Sequence changes in a minibinder against an Anaerolineae protein

The target is the maleylpyruvate isomerase N-terminal domain-containing protein from an Anaerolineae bacterium.

Target sequence: MHASDVLMYGHFTFMRTLDLVPADQRTTSGAVGYWSVKDLVAHLASFELVLVEVLQDVVTPCPTPLRDALKADGQAFNDHQVDELRNGWTYERCLEEYLAAHEQVRGLVSDLPAGLLQRTGAIPWYGAQYDLEDLIAYQYYGHKREHSGQVQTFRDRFR

Starting binder sequence: MDLREEIEKIEESIRSLIKEIAETVRKIEKAMRNGDDDEEIIPSIMKLDILIELLRDMMEYLEALEKKLKKKK

Predicted starting complex, target first:
């Protein structure tokens, strides 16, 4: 299982699913709880930015305020990132941020030193037995597929 | 990139992924034969779930590329 494949197909699935939603329904509440499809895009953008921090920190130790906040309290992180910081954002603005962050993630992964993706212990905050490929597979591929499924269920209401 | 070359790369990735699925299934089977507890088996089942979904995604993309190649004659 290669991290580049996992990133590409997770992203591809999410983007294809977003294209199914009518433009006038992208801010309608109810895709997940009270969240709209716009809120899901904002949510995934915030997670891409966490991964940017994680990838940078693994190469050269640096502050990871988003990763730290997520680790401390995932619900509080989601509430702050989506419901507070991005509350007034348009769908298009959230999508632009997501796309930019995703491209940054792909560049960082592409530039990683050989073997670093498969080195257990590189992300001890996630668990000493896990490597970056595990993190990406579970938290970025599986997560995007889960939300893609929710978007598709929501979209089916407008058929 | 040449459409045929892209198809060949994905086919190789699919073959590699199928081998990994087979290895994961064998790991689960061995753990069950040895009477290993759920703590040791569940992570392998979670990995298998991801691998199968990724395989489906790759196969769908391959099918789309093959249709595109067929239209070019």
């Amino acid at each position: 299982m290669h991290a580049s494949d996992v990133l590409m197909y997770g992203h591809f699935t999410f983007m294809r699913t977003l294209d199914l939603v009518p433009a006038d329904q992208r801010t309608t509440s109810g895709a997940v709880g009270y969240w709209s499809v716009k809120d899901l895009v904002a949510h995934l953008a915030s997670f891409e930015l966490v991964l940017v921090e994680v990838l940078q920190d693994v190469v050269t130790p640096c502050p990871t305020p988003l990763r730290d906040a997520l680790k401390a309290d995932g619900q509080a992180f989601n509430d702050h990132q989506v419901d507070e910081l991005r509350n007034g954002w348009t769908y298009e603005r959230c999508l632009e941020e997501y796309l930019a962050a995703h491209e940054q993630v792909r560049g960082l992964v592409s530039d990683l030193p050989a073997g670093l993706l498969q080195r257990t212990g590189a992300i001890p905050w996630y668990g000493a037995q896990y490597d970056l490929e595990d993190l990406i597979a579970y938290q970025y591929y599986g997560h995007k597929r889960e939300h893609s499924g929710q978007v598709q269920t929501f979209r089916d209401r407008f058929r | 990139m040449d459409l045929r070359e892209e198809i060949e790369k994905i086919e190789e990735s699919i073959r590699s992924l199928i081998k990994e699925i087979a290895e994961t299934v064998r790991k689960i089977e061995k753990a069950m034969r040895n009477g290993d507890d759920d703590e040791e088996i569940i992570p392998s089942i979670m990995k298998l779930d991801i691998l199968i979904e990724l395989l489906r995604d790759m196969m769908e993309y391959l099918e789309a590329l093959e249709k595109k190649l067929k239209k070019k004659k």

All structures and outcomes here come from computational predictions of the complex, and none is measured.

Trial 1. Should S13H be made, recognition of the target is predicted to improve greatly. Ser13, on the binder's first helix, only grazes target Asp5. Histidine hydrogen bonds to Asp5 and rests against both it and target His2, probably because it offers a polar group with longer reach. This variant becomes the current lead.

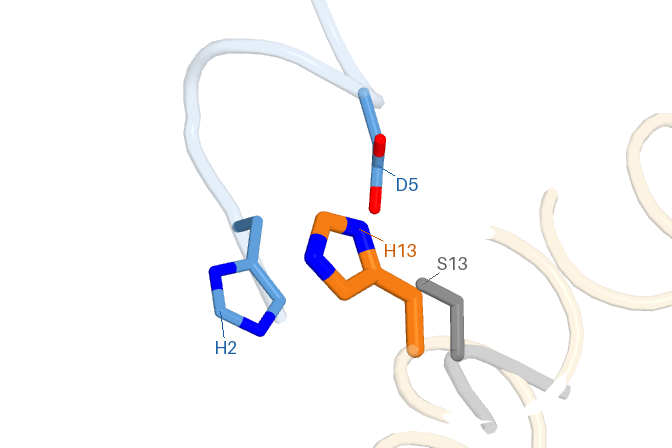
S13H beside target His2 and Asp5, with the old side chain gray, the new one orange and target residues blue. Here and below, any dashes link polar atoms that lie close in one sampled model; the text goes by what most predictions agree on, which may be fewer bonds.

Trial 2. In simulations of the complex, the L54E variant is predicted to bind far less favorably than the current lead. Leu54, on the binder's second helix, nestles among target Met1, Asp5, Val6, Tyr9 and Tyr141. With glutamate the binder cannot be placed reliably, plausibly because a negative charge suits neither this largely nonpolar patch nor Asp5. Leu54 stays.

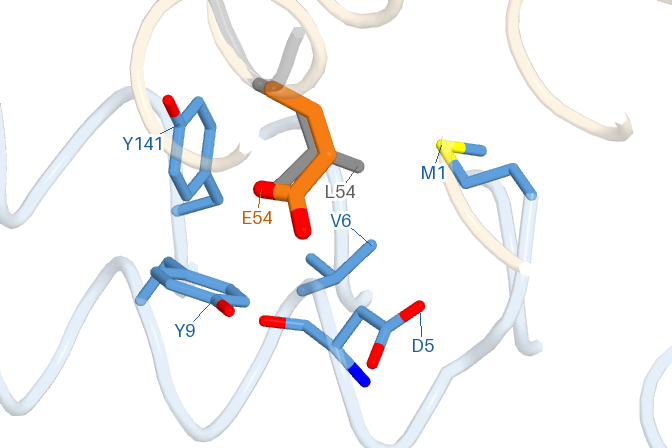
L54E overlaid on the earlier pose, with target Met1, Asp5, Val6, Tyr9 and Tyr141.

Trial 3. Note on H13L: it sharply weakens predicted affinity. Leucine cannot reproduce the hydrogen bond from binder His13 to target Asp5, and no dependable binding mode emerges. Bulk alone seems insufficient here, and histidine is kept.

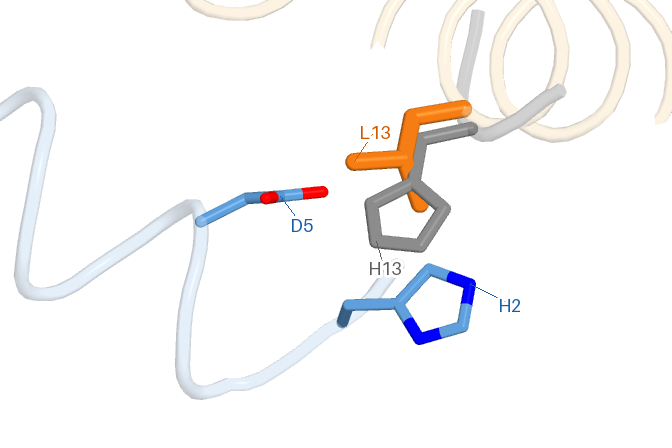
H13L overlaid on the earlier pose, with target His2 and Asp5.

Trial 4. With K47E/I50V/L54N, recognition is expected to deteriorate severely. In the current lead, Lys47 brushes target Tyr138, and Ile50 lies against target Tyr138 and Tyr141. The variant's placement is uncertain. Losing the binder's nonpolar Leu54 is a likely cause, given trial 2, but the changes are not separated. The set is dropped.

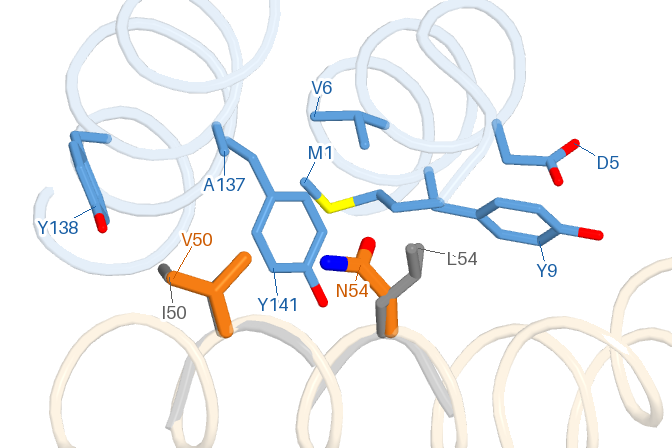
L54N and I50V overlaid on the earlier pose, near target Val6, Tyr9, Tyr138 and Tyr141.

Trial 5. In the modelled complex, the E53A/R56E/E60N variant is predicted to bind more favorably than the current lead. On the binder's second helix, Ala53 gives up the glutamate's salt bridge to target Arg145 but keeps the backbone hydrogen bond to target Tyr141. Glu56 now pairs with Arg145, where the like-charged Arg56 had no lasting contact, and Asn60 skims target Phe12 and Arg16. Binder Asp57 also gains a hydrogen bond to target Thr13, while binder His13 and Met58 lose some packing. Better charge matching around Arg145 may explain the gain, though no single change can be credited. All three carry forward.

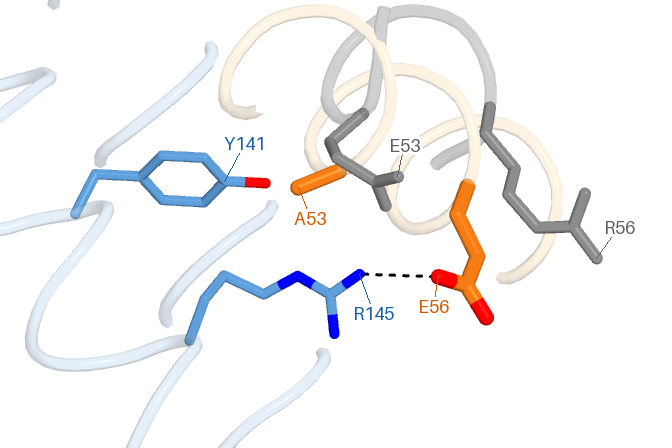
E53A and R56E with target Tyr141 and Arg145.

Trial 6. Note on I10A: it improves predicted affinity. Ile10, on the binder's first helix, leans on target Tyr9, which alanine hardly reaches. Binder His13 switches its hydrogen bond from target Asp5 to Tyr9, and binder Met58 and Ala64 pick up target Asp5 and Phe12 respectively, although Leu54 loses target Met1. The smaller side chain may let its neighbors settle more comfortably. Ala10 joins the current lead.

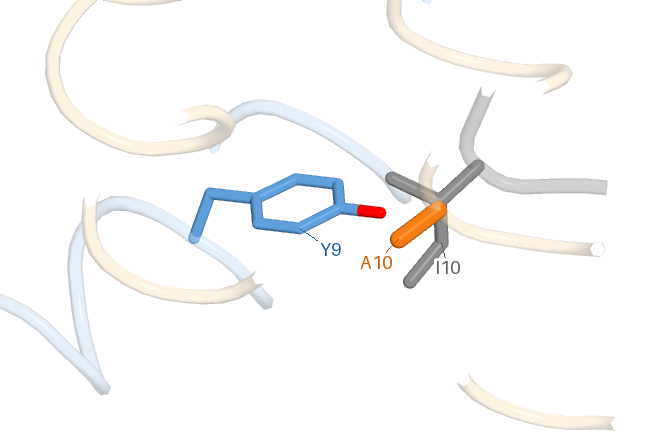
I10A with target Tyr9.

Trial 7. Should K9Q be made, recognition is predicted to continue essentially unaltered. Neither lysine nor glutamine at this first-helix position holds a contact with the target, which fits the result. The current lead keeps Lys9.

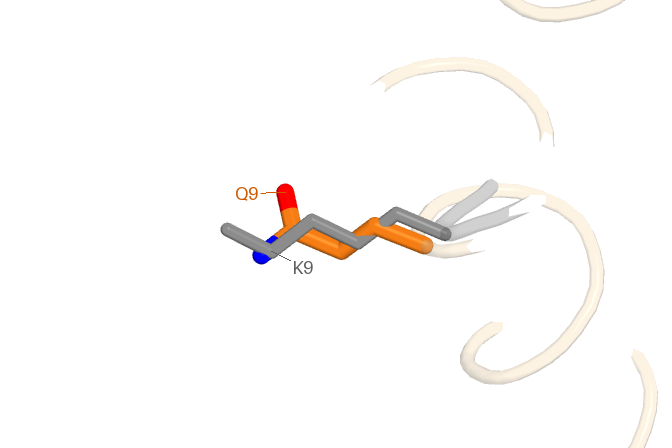
K9Q, with no target residue near enough to draw.

Trial 8. In simulations, the L51I/L54N variant is predicted to bind much less favorably than the current lead. Binder Leu51 ordinarily rests on target Met1, one helical turn from Leu54. The variant has no trustworthy pose from which to read new contacts. A polar residue at binder position 54 is again suspect, though Ile51 may contribute. Both leucines stay.

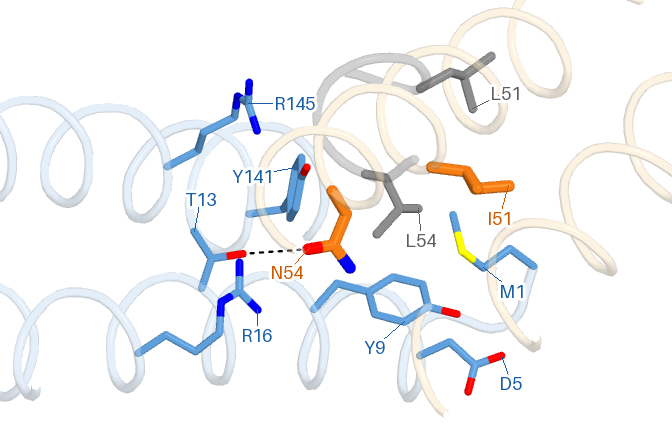
L54N and L51I, with target residues including Met1, Asp5, Tyr9 and Tyr141.

Trial 9. Note on A53Y/L54V/A64E: it greatly weakens computed affinity. Binder Tyr53 keeps the same partners as alanine, and Glu64 adds a salt bridge to target Arg16. Val54 retains target Val6 and Tyr141 but no longer reaches Asp5 or Tyr9, and binder Met58 also loses Asp5. Valine may be too short for this patch, although the other changes could share the blame. None is kept.

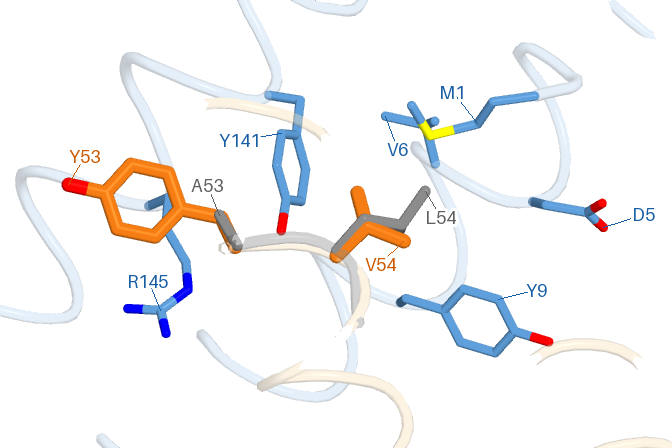
L54V and A53Y with target Met1, Asp5, Val6, Tyr9, Tyr141 and Arg145.

Trial 10. With A10K, recognition is expected to deteriorate sharply. Lysine makes only glancing contact with target Met8 and Tyr9. Meanwhile binder His13 loses its hydrogen bond to Tyr9 and binder Met58 leaves target Asp5, undoing gains that came with alanine. Together with the isoleucine result, this suggests that the position suits a small residue. Ala10 remains.

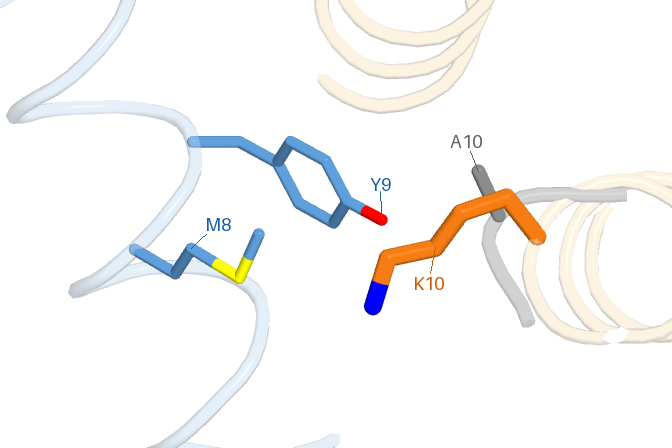
A10K with target Met8 and Tyr9.

Trial 11. As modelled, the I50L/D57E/A64Q variant binds far less favorably than the current lead. Binder Asp57, on the second helix, lies against target Tyr9, hydrogen bonds to Thr13 and Tyr141, and forms a salt bridge with Arg145. A longer acid might strain that network, but the variant cannot be positioned with confidence and the other changes also alter contact residues. All are discarded.

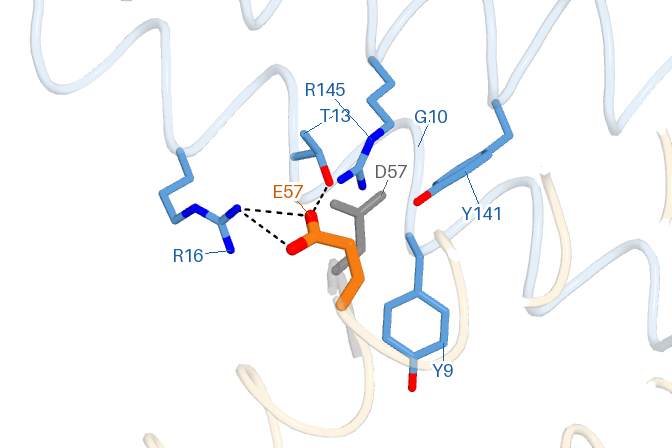
D57E with target Tyr9, Gly10, Thr13, Arg16, Tyr141 and Arg145.

Trial 12. Note on D57T: it strongly weakens predicted affinity. Threonine still hydrogen bonds to target Tyr141 but loses Thr13 and the Arg145 salt bridge. Elsewhere, binder Glu20 and Ile50 let go of target Met1, while binder Lys9 and His13 gain contacts with target Asp5. These gains apparently cannot replace a carboxylate that ties several target side chains together. Asp57 is retained.

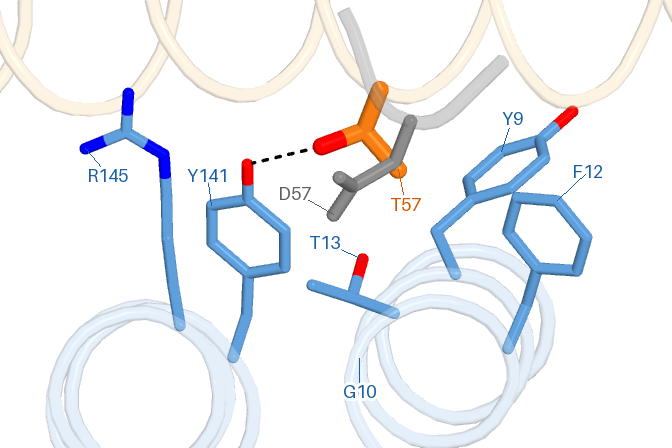
D57T with target Tyr9, Gly10, Phe12, Thr13, Tyr141 and Arg145.

Trial 13. Should L51N/E56W/D57W be made, recognition is predicted to deteriorate greatly. Both binder acids that pair with target Arg145 become bulky, neutral rings, and the leucine against target Met1 turns polar. No reliable arrangement results, so lost charge pairing and crowding are only plausible explanations. The current lead stands.

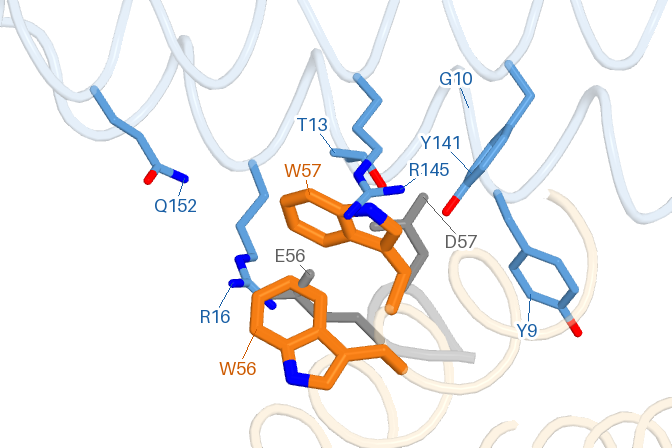
D57W and E56W, with target residues including Thr13, Arg16, Tyr141 and Arg145.

Trial 14. In simulations of the complex, the L17N/I50V variant is predicted to bind more favorably than the current lead. Binder position 17, on the first helix, has no persistent target contact before or after. Val50 meets target Met1, Tyr138 and Tyr141, just as isoleucine does. The differences lie nearby: binder His13, Met46 and Lys47 gain packing against target Asp5, Tyr138 and Met1 respectively, while Ala53 loses target Arg145. A smaller residue at 50 may allow a closer fit, but the contacts do not reveal which change matters. Both carry forward.

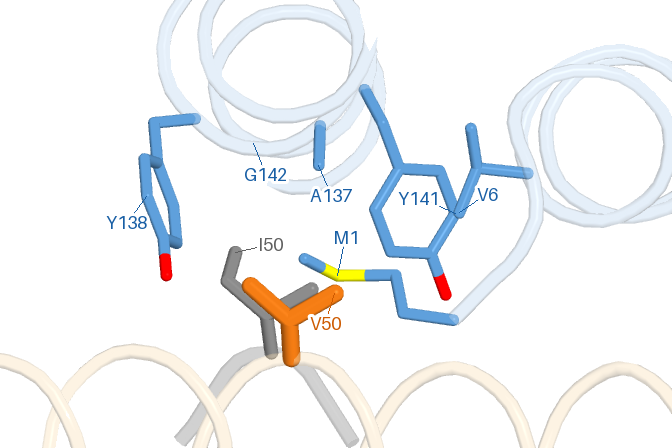
I50V, with target residues including Met1, Val6, Tyr138 and Tyr141.

Trial 15. Note on E56M/D57E/M58S: it severely weakens computed affinity. Binder Glu57 keeps the hydrogen bonds to target Thr13 and Tyr141, but neither it nor Met56 pairs with target Arg145, which is picked up by binder Asp49. Ser58 holds target Tyr9 but loses Asp5, and binder Lys47 and Leu51 part from target Met1. Losing the original salt bridges and some packing probably outweighs the new pairing. The changes are dropped.

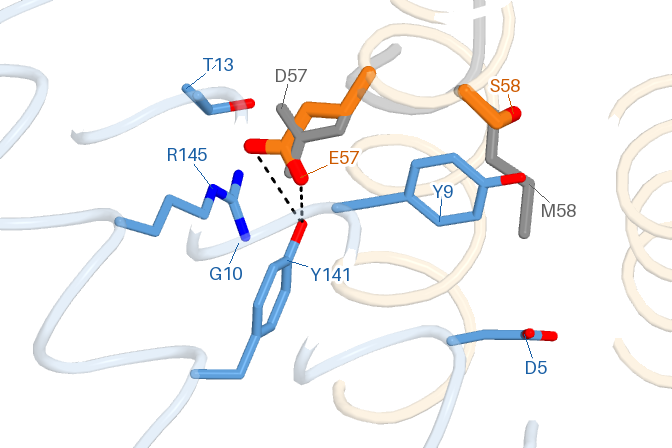
D57E and M58S with target Asp5, Tyr9, Gly10, Thr13, Tyr141 and Arg145.

Trial 16. With K47Q/K72E, recognition is expected to stay about the same. Binder Lys47 rests on target Met1 and makes a backbone hydrogen bond to Tyr138, whereas glutamine only brushes them. Binder position 72 has no stable target contact in either form. The contacts at 47 appear dispensable, and the current lead is unchanged.

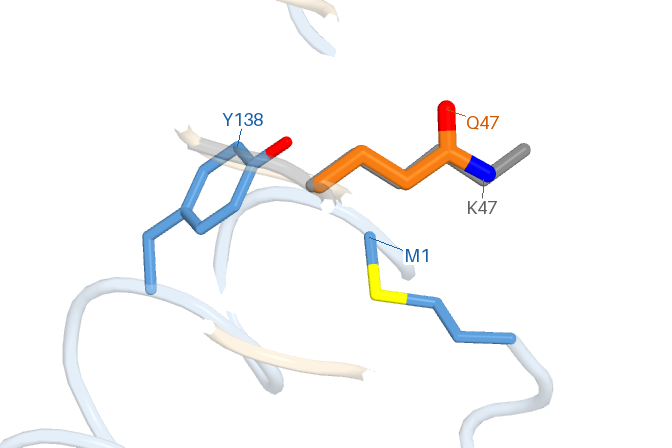
K47Q with target Met1 and Tyr138.

The best design overall comes from trial 14 and carries I10A/S13H/L17N/I50V/E53A/R56E/E60N. It is predicted to bind far better than the starting binder, with a confidently modelled interface.

Final sequence: MDLREEIEKAEEHIRSNIKEIAETVRKIEKAMRNGDDDEEIIPSIMKLDVLIALLEDMMNYLEALEKKLKKKK

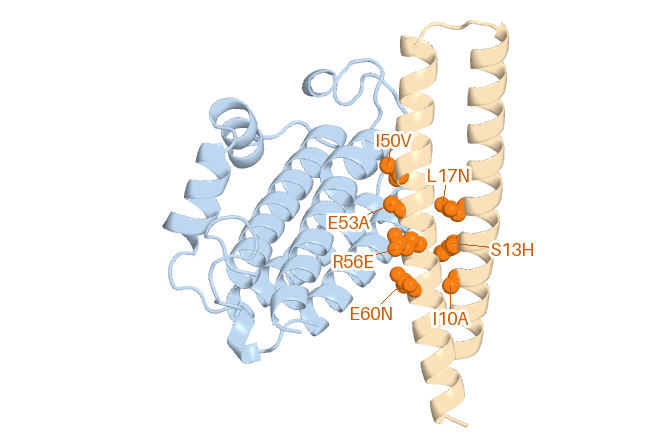
The whole final complex, with the target pale blue, the binder pale orange and side chains that differ from the start as orange spheres.

For this target, the predictions favor a binder anchored by Leu54 and Asp57 on its second helix. Leucine covers the patch around target Val6, Tyr9 and Tyr141, while aspartate links target Thr13, Tyr141 and Arg145. On the binder's first helix, they favor a small residue at 10 and a hydrogen-bonding histidine at 13, facing target Asp5 and Tyr9.

Ala53, an acid at 56 facing target Arg145, and Asn60 are favored as a group, as is Val50 together with Asn17. Binder Glu20 and Leu51 against target Met1, and Met58 and Tyr61 against target Tyr9, round out the modelled interface, though none is tested alone. The predictions argue against glutamate at binder position 54, threonine at 57, lysine at 10 and leucine at 13. Every other replacement tried at 54 or 57, even the conservative L54V and D57E, also fares poorly, though always alongside other changes.